# Mutating a nanobody against a RelE/ParE family toxin

A tryptophan stood out on the helical face of the target, its broad ring lying against the framework of the starting nanobody. The target was a type II toxin-antitoxin system RelE/ParE family toxin from Hymenobacter. All structures and effects described here came from prediction, not measurement, and may not reflect real binding.

Target sequence: MSDSNGQIRSLKIYGDEFWTFYNKQNQKIQDRILWTFRLIREIPVVPEKYLKHLTGTVGLYEIRISAGSDIFRIFCFFDEGRLVIVLNGFQKKTQKTPPNEIERAERLRKQYYEDKAK

Starting nanobody: QVQLQESGGGLVQAGDSLRLSCAASGRLFKINRMGWFRQAPGKEREFVAASGRKEFAEDSVKGRFTISRNNAKNTVYLQMNSLKPEDTAVYYCVAIQYSPDSSKGLWDINYYWGQGTQVTVSS

Predicted starting complex, target first:
């Protein structure tokens, strides 16, 4: 039985930027995001189709969501204690990840650690 | 804590209908999604339908199953028509809630599951 007892990671959302993105999406996309978050919390080895290291970064990962031809990415990183911190999300409109979205994720991660240290 | 109570399961014959209900109780602030998953013997739990701003059902049951939600009662319903033996499973209600963490700028996503209700469809 898969249930709340199967969780091996915590997943939390930092700040408001993810919510701004999320609330603009239709319900199908919102539900796929939430389902993918559940998988990341529960399965020991998350397939790369759902979660992959972002090449060229130190410790940023992308959560990968698709619906038909629409492609979405949500940036996150791992903190201590098997904790996934979700930062920002966007719709991917080209093959290349927009550099400004990476910069946003890095800024948010820095802010997260500054807040944590307080 | 949110508690979910499913009801309406049972033993029926192929072609019959059933209506499942799931009522949420406890700390009921901002339940953002309610829905249904099912798990057949020896299979992984699979999504059936969810209700939020709109209703959405998995393709394998679309046209036969209809989800509806009464937000005032925090209750979701699954109307299952034209049942087939393949629909035999334990049906789990799920509620998803976003809440602020006590920590600086963090949000939790909480998943609440019912204990399940058995639906058995005999040929």

Residues were numbered sequentially along each chain, without an antibody numbering scheme. Every mutation was made in the nanobody, and each mutant was compared with the template, the best design up to that point.

## 1. Ala50Tyr + Tyr98Leu

The grip of the Ala50Tyr + Tyr98Leu mutant on the target was predicted to loosen. In the template, Ala50 of CDR2 only grazed the target's Gln27 and Asp31. Tyr98 of CDR3 rested against the target's Trp19, Tyr22 and Leu34 and hydrogen-bonded to Tyr22. The mutant could not be placed reliably, so crowding at position 50 and loss of the ring at 98 both remained possible causes.

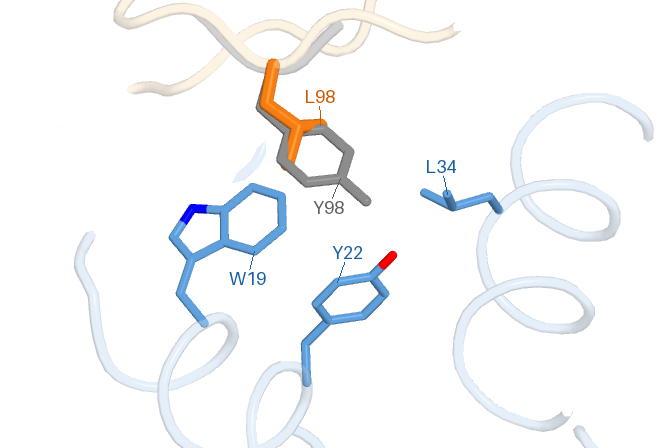
Tyr98Leu beside the target's Trp19, Tyr22 and Leu34, with the old side chain gray, the new one orange and target residues blue. Dashes in these pictures mark polar contacts in a single prediction; the text counts only contacts that most of the models share.

## 2. Arg33Asn

With Arg33Asn, the modelled hold on the target loosened. Arg33 of CDR1 had hydrogen-bonded to the target's Gln30 and formed a salt bridge with its Asp31. No dependable pose emerged, but short, neutral asparagine presumably lacked the reach and charge for that role.

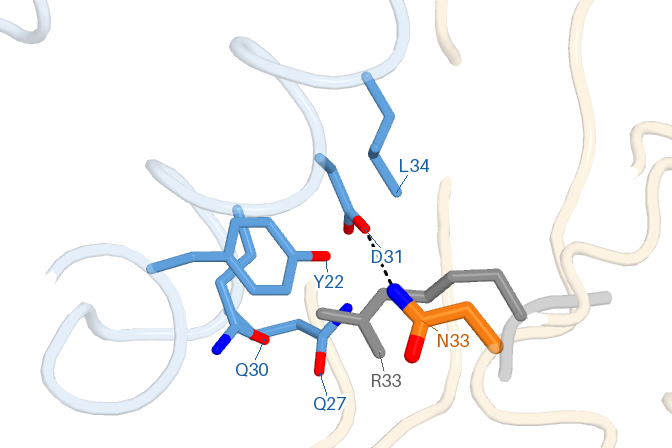
Arg33Asn with the target's Tyr22, Gln27, Gln30, Asp31 and Leu34.

## 3. Trp107Tyr

Incorporating Trp107Tyr was expected to reduce affinity. Trp107 of CDR3 had paired its backbone with the target's Ile13 and laid its side chain against the target's Trp19. The mutant's position was uncertain, though a smaller ring may have covered Trp19 less well.

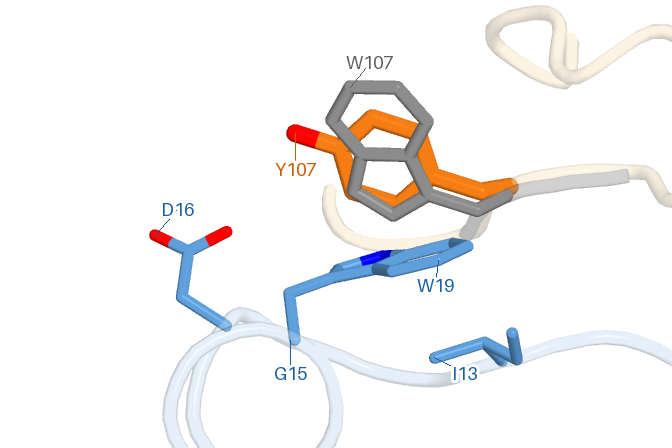
Trp107Tyr with the target's Ile13, Gly15, Asp16 and Trp19.

## 4. Ile96Thr

Against the template, Ile96Thr likely lost on predicted binding. Ile96 of CDR3 had made a hydrophobic contact with the target's Leu34. Threonine's hydroxyl plausibly suited this nonpolar neighbor poorly, although there was no trustworthy pose to confirm it.

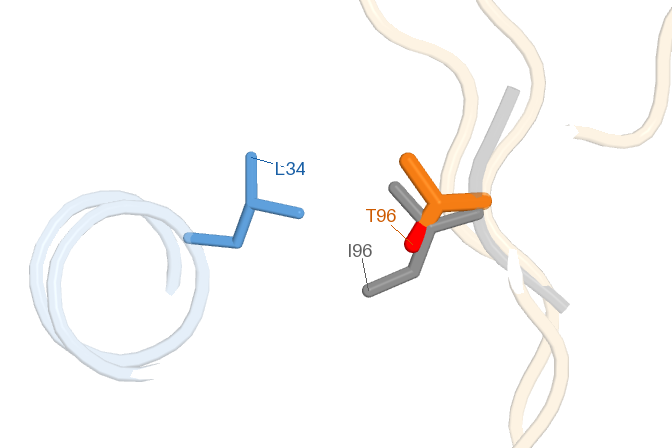
Ile96Thr beside the target's Leu34.

## 5. Tyr98Asp + Asp101Ser

Next to the template, the Tyr98Asp + Asp101Ser mutant was predicted to bind far worse. It put a charge where the ring had met the target's Trp19, Tyr22 and Leu34, and removed the CDR3 carboxylate that had paired with the target's Lys12. Either could have been costly, and the mutant's placement was too uncertain to say more.

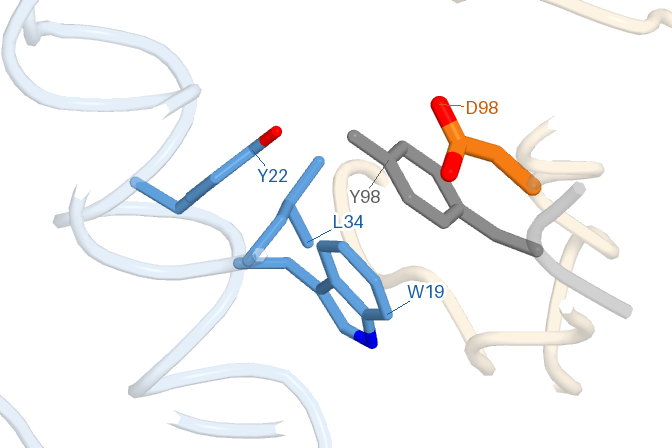
Tyr98Asp, with the mutant laid onto the template's pose, beside the target's Trp19, Tyr22 and Leu34.

## 6. Ser51Leu + Trp107Ile

The computed grip of the Ser51Leu + Trp107Ile mutant loosened. Ser51 of CDR2 had only brushed the target's Gln27, and again no reliable pose was found. Isoleucine, like tyrosine, offered the target's Trp19 less surface than tryptophan did, but Leu51 may have shared the blame.

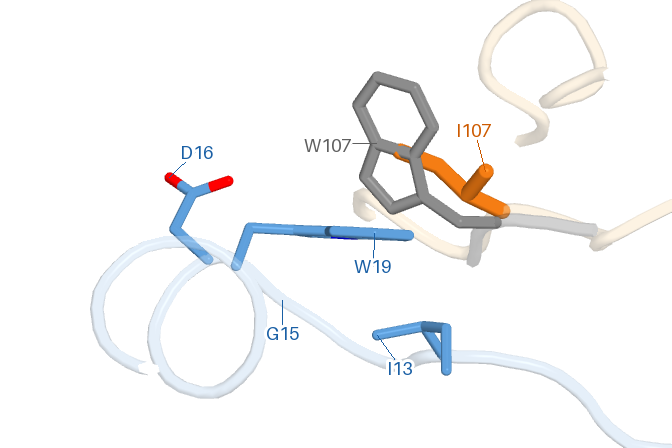
Trp107Ile with the target's Ile13, Gly15, Asp16 and Trp19.

## 7. Tyr98Phe

With Tyr98Phe, the predicted hold on the target tightened. Phenylalanine kept the contacts with the target's Trp19, Tyr22 and Leu34 while giving up the hydrogen bond to Tyr22. The nanobody's Asn32 now bonded to that tyrosine, and its Arg33 settled against the target's Gln27. With the leucine and aspartate mutants, this suggested that the site favored an aromatic ring and had no need of the hydroxyl. This mutant became the template.

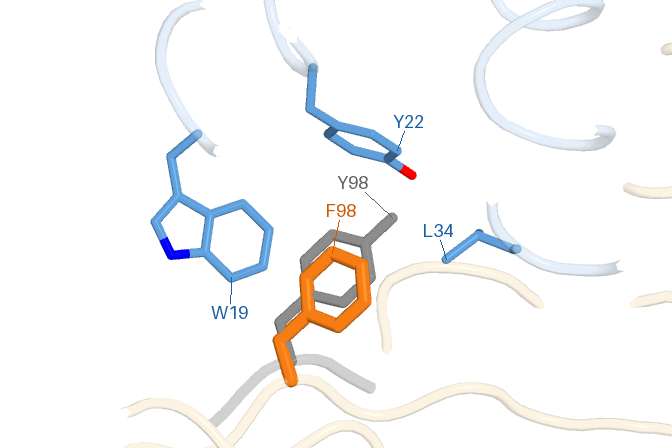
Tyr98Phe beside the target's Trp19, Tyr22 and Leu34.

## 8. Arg33Tyr + Arg53Gly

Incorporating Arg33Tyr + Arg53Gly reduced the modelled affinity. Tyr33 lay against the target's Asp31 and Leu34, but the salt bridge and the bond to the target's Gln30 were gone, as was the Asn32 bond to its Tyr22. In CDR2, Gly53 kept the backbone hydrogen bond to the target's Gln27. Position 33 therefore seemed the likelier cause, in keeping with Arg33Asn.

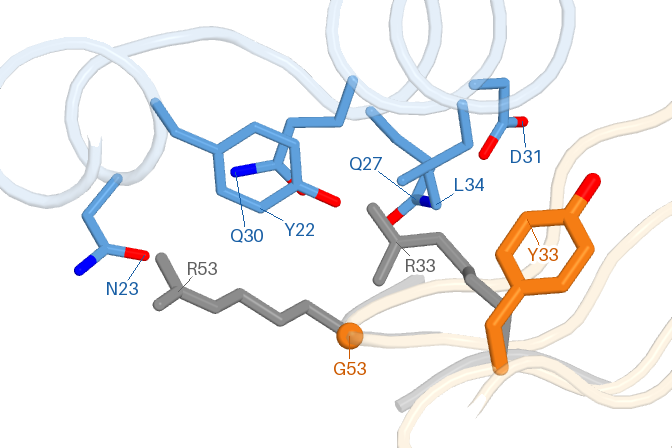
Arg33Tyr + Arg53Gly with the target's Tyr22, Asn23, Gln27, Gln30, Asp31 and Leu34.

## 9. Phe56Asn + Gly105Asn

Against the template, Phe56Asn + Gly105Asn likely won on predicted binding. In CDR2, Phe56 had leaned on the target's Lys28, whereas Asn56 met its Gln27 and hydrogen-bonded to its Asp31, a natural fit for an amide on a polar surface. In CDR3, Asn105 kept the backbone bond to the target's Gly15 and added side-chain contact with its Tyr14. Either could have helped, and both were carried forward.

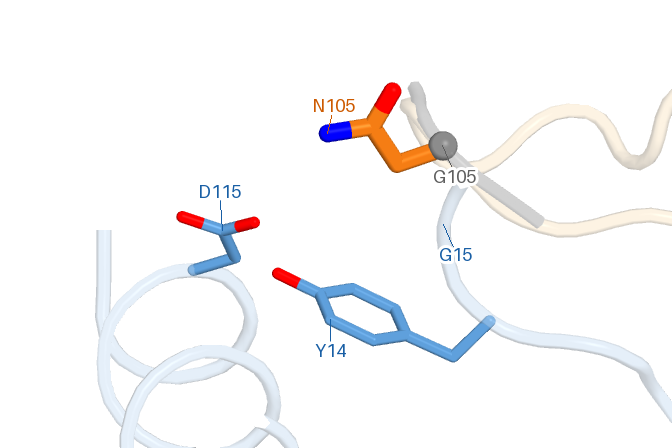
Gly105Asn with the target's Tyr14, Gly15 and Asp115.

## 10. Glu55Thr + Asn105Arg

Next to the template, the Glu55Thr + Asn105Arg mutant was computed to bind better. Glu55 of CDR2 had no lasting contact, and Thr55 only skimmed the target's Gln27. Arg105 preserved the contacts with the target's Tyr14 and Gly15, adding a hydrogen bond to Tyr14 and a salt bridge to the target's Asp115. Its length and charge offered the readier explanation, although it was not tested alone. Both mutations entered the template.

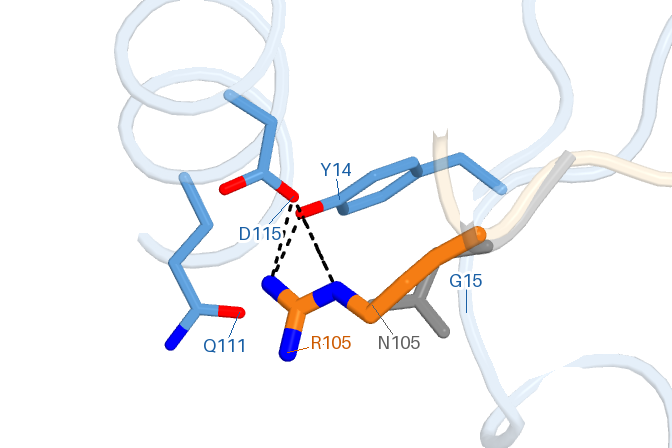
Asn105Arg with the target's Tyr14, Gly15, Gln111 and Asp115.

## 11. Gly52Thr + Ile96Tyr

The grip of the Gly52Thr + Ile96Tyr mutant was predicted to loosen sharply. Position 52 of CDR2 remained marginal to the target's Gln27, and Tyr96 still met its Leu34. Elsewhere, the nanobody's Asn32 and Arg53 lost their bonds to the target's Tyr22 and Gln27, and framework Arg45 sat near the target's like-charged Arg38. Added bulk at either position may have shifted the interface.

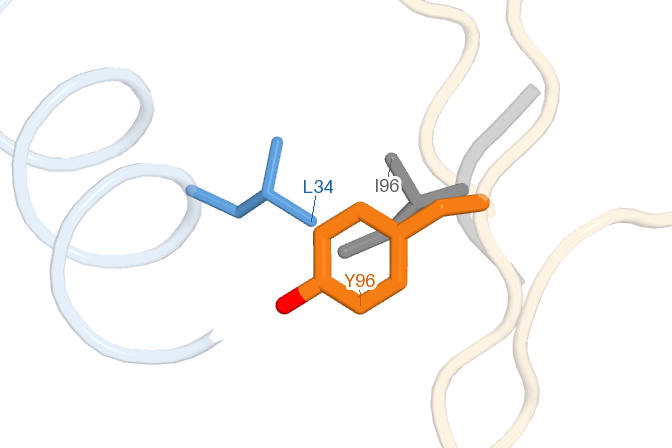
Ile96Tyr beside the target's Leu34.

## 12. Ile96Phe + Asp108Glu

With Ile96Phe + Asp108Glu, the modelled hold loosened greatly. Phe96 still touched the target's Leu34, but the nanobody's Tyr111 no longer did, and the Asn32 bond to the target's Tyr22 disappeared again. In CDR3, Glu108 lost aspartate's salt bridge to the target's Lys12 and only grazed its Leu11. This second setback with a ring at position 96 suggested crowding, without isolating it.

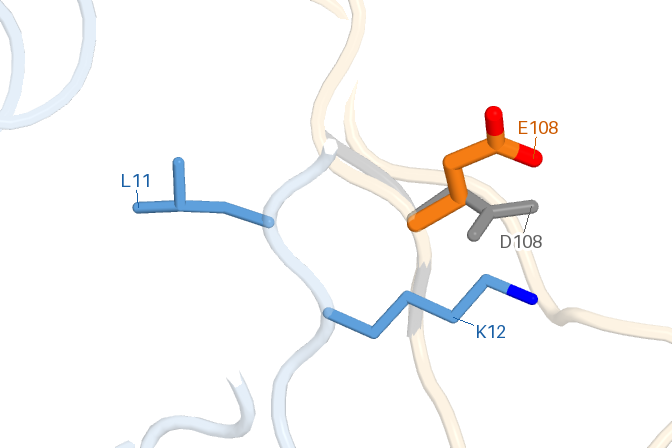
Asp108Glu with the target's Leu11 and Lys12.

## 13. Arg53Lys + Ile96Val

Incorporating Arg53Lys + Ile96Val was expected to boost affinity. Lys53 retained the backbone bond to the target's Gln27. Val96 touched the target's Trp35 as well as Leu34, and the nanobody's Tyr111 also gained contact with Trp35. Valine, shaped like threonine but nonpolar, may have let the surfaces close, though lysine could have contributed. The pair was kept.

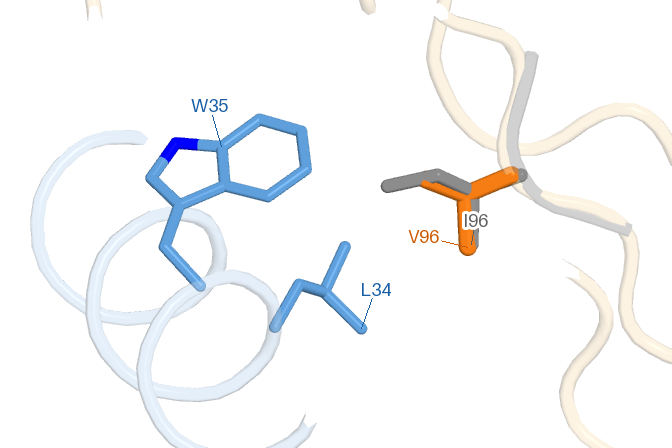
Ile96Val beside the target's Leu34 and Trp35.

## 14. Arg33Ser + Leu106Val

Against the template, Arg33Ser + Leu106Val likely lost heavily on predicted binding. Ser33 gave up the hydrogen bond to the target's Gln30 and the salt bridge to its Asp31. Leu106 of CDR3 had spanned the target's Lys12, Tyr14 and Tyr112, while Val106 reached only Lys12. Shortening both side chains apparently weakened separate parts of the interface.

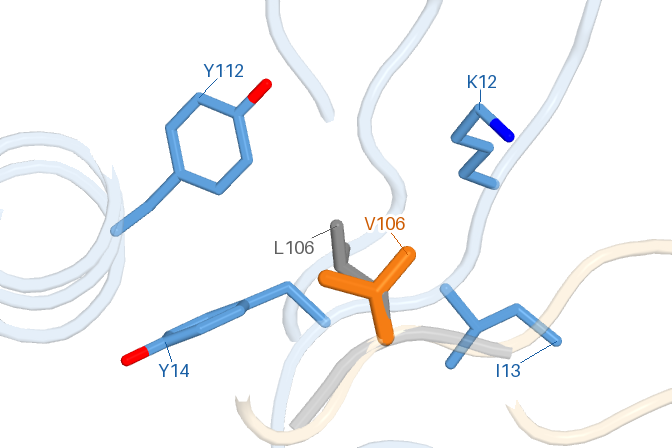
Leu106Val with the target's Lys12, Ile13, Tyr14 and Tyr112.

## 15. Asp108Thr + Tyr111Phe

Next to the template, the Asp108Thr + Tyr111Phe mutant was predicted to bind about equally well. Thr108 lost the salt bridge to the target's Lys12. In CDR3, Phe111 lost the hydrogen bond to the backbone of the target's Leu34 but kept the ring's other contacts and added the target's Phe37. Framework Trp113 gained a bond to the target's Glu42, while Arg105 lost one to its Gln111. Gains and losses may have balanced, and the template was retained.

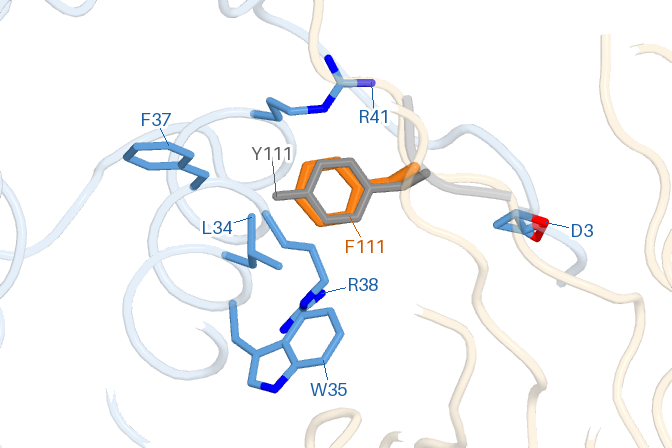
Tyr111Phe with the target's Asp3, Leu34, Trp35, Phe37, Arg38 and Arg41.

## The final design

The best design was mutant 13, carrying Arg53Lys, Glu55Thr, Phe56Asn, Ile96Val, Tyr98Phe and Gly105Arg. It was predicted to bind far better than the starting nanobody, with a confidently modelled interface.

Final nanobody: QVQLQESGGGLVQAGDSLRLSCAASGRLFKINRMGWFRQAPGKEREFVAASGKKTNAEDSVKGRFTISRNNAKNTVYLQMNSLKPEDTAVYYCVAVQFSPDSSKRLWDINYYWGQGTQVTVSS

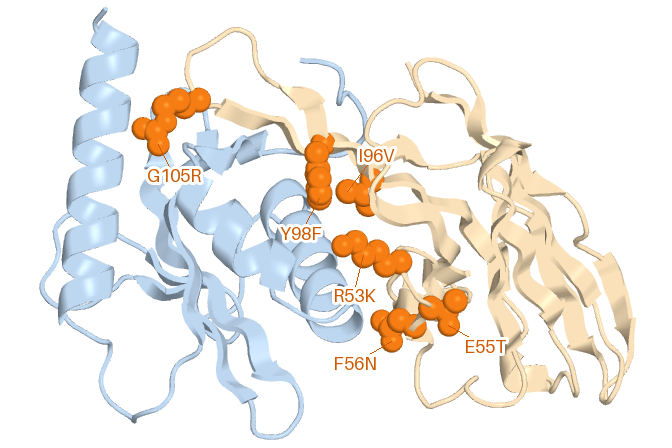
The final complex, with the target pale blue, the nanobody pale orange and side chains that differ from the start as orange spheres.

## What the target wanted

The predictions favored a hydrophobic CDR3: phenylalanine at 98 against the target's Trp19, Tyr22 and Leu34, tryptophan at 107 against its Trp19, and a compact nonpolar residue at 96 beside its Leu34 and Trp35. Leu106 covered the target's Tyr14 and Tyr112, and either ring tried at 111 lay along the helix bearing Trp35.

Among polar contacts, they favored Arg33 facing the target's Gln30 and Asp31. Asn56 near the target's Asp31 and Arg105 near its Tyr14 also appeared in improved mutants, each alongside another mutation. Arg105's partners varied, and in the final model it bonded to the target's Gln111 instead of Asp115. The nanobody's backbone anchored it to the target's Ile13, Gly15 and Gln27.

The changes to avoid, by these predictions, were replacing Arg33, shrinking Trp107 and putting a polar residue at 96. Rings at 96, nonaromatic residues at 98 and valine at 106 also looked unfavorable, though each was tested only in combination.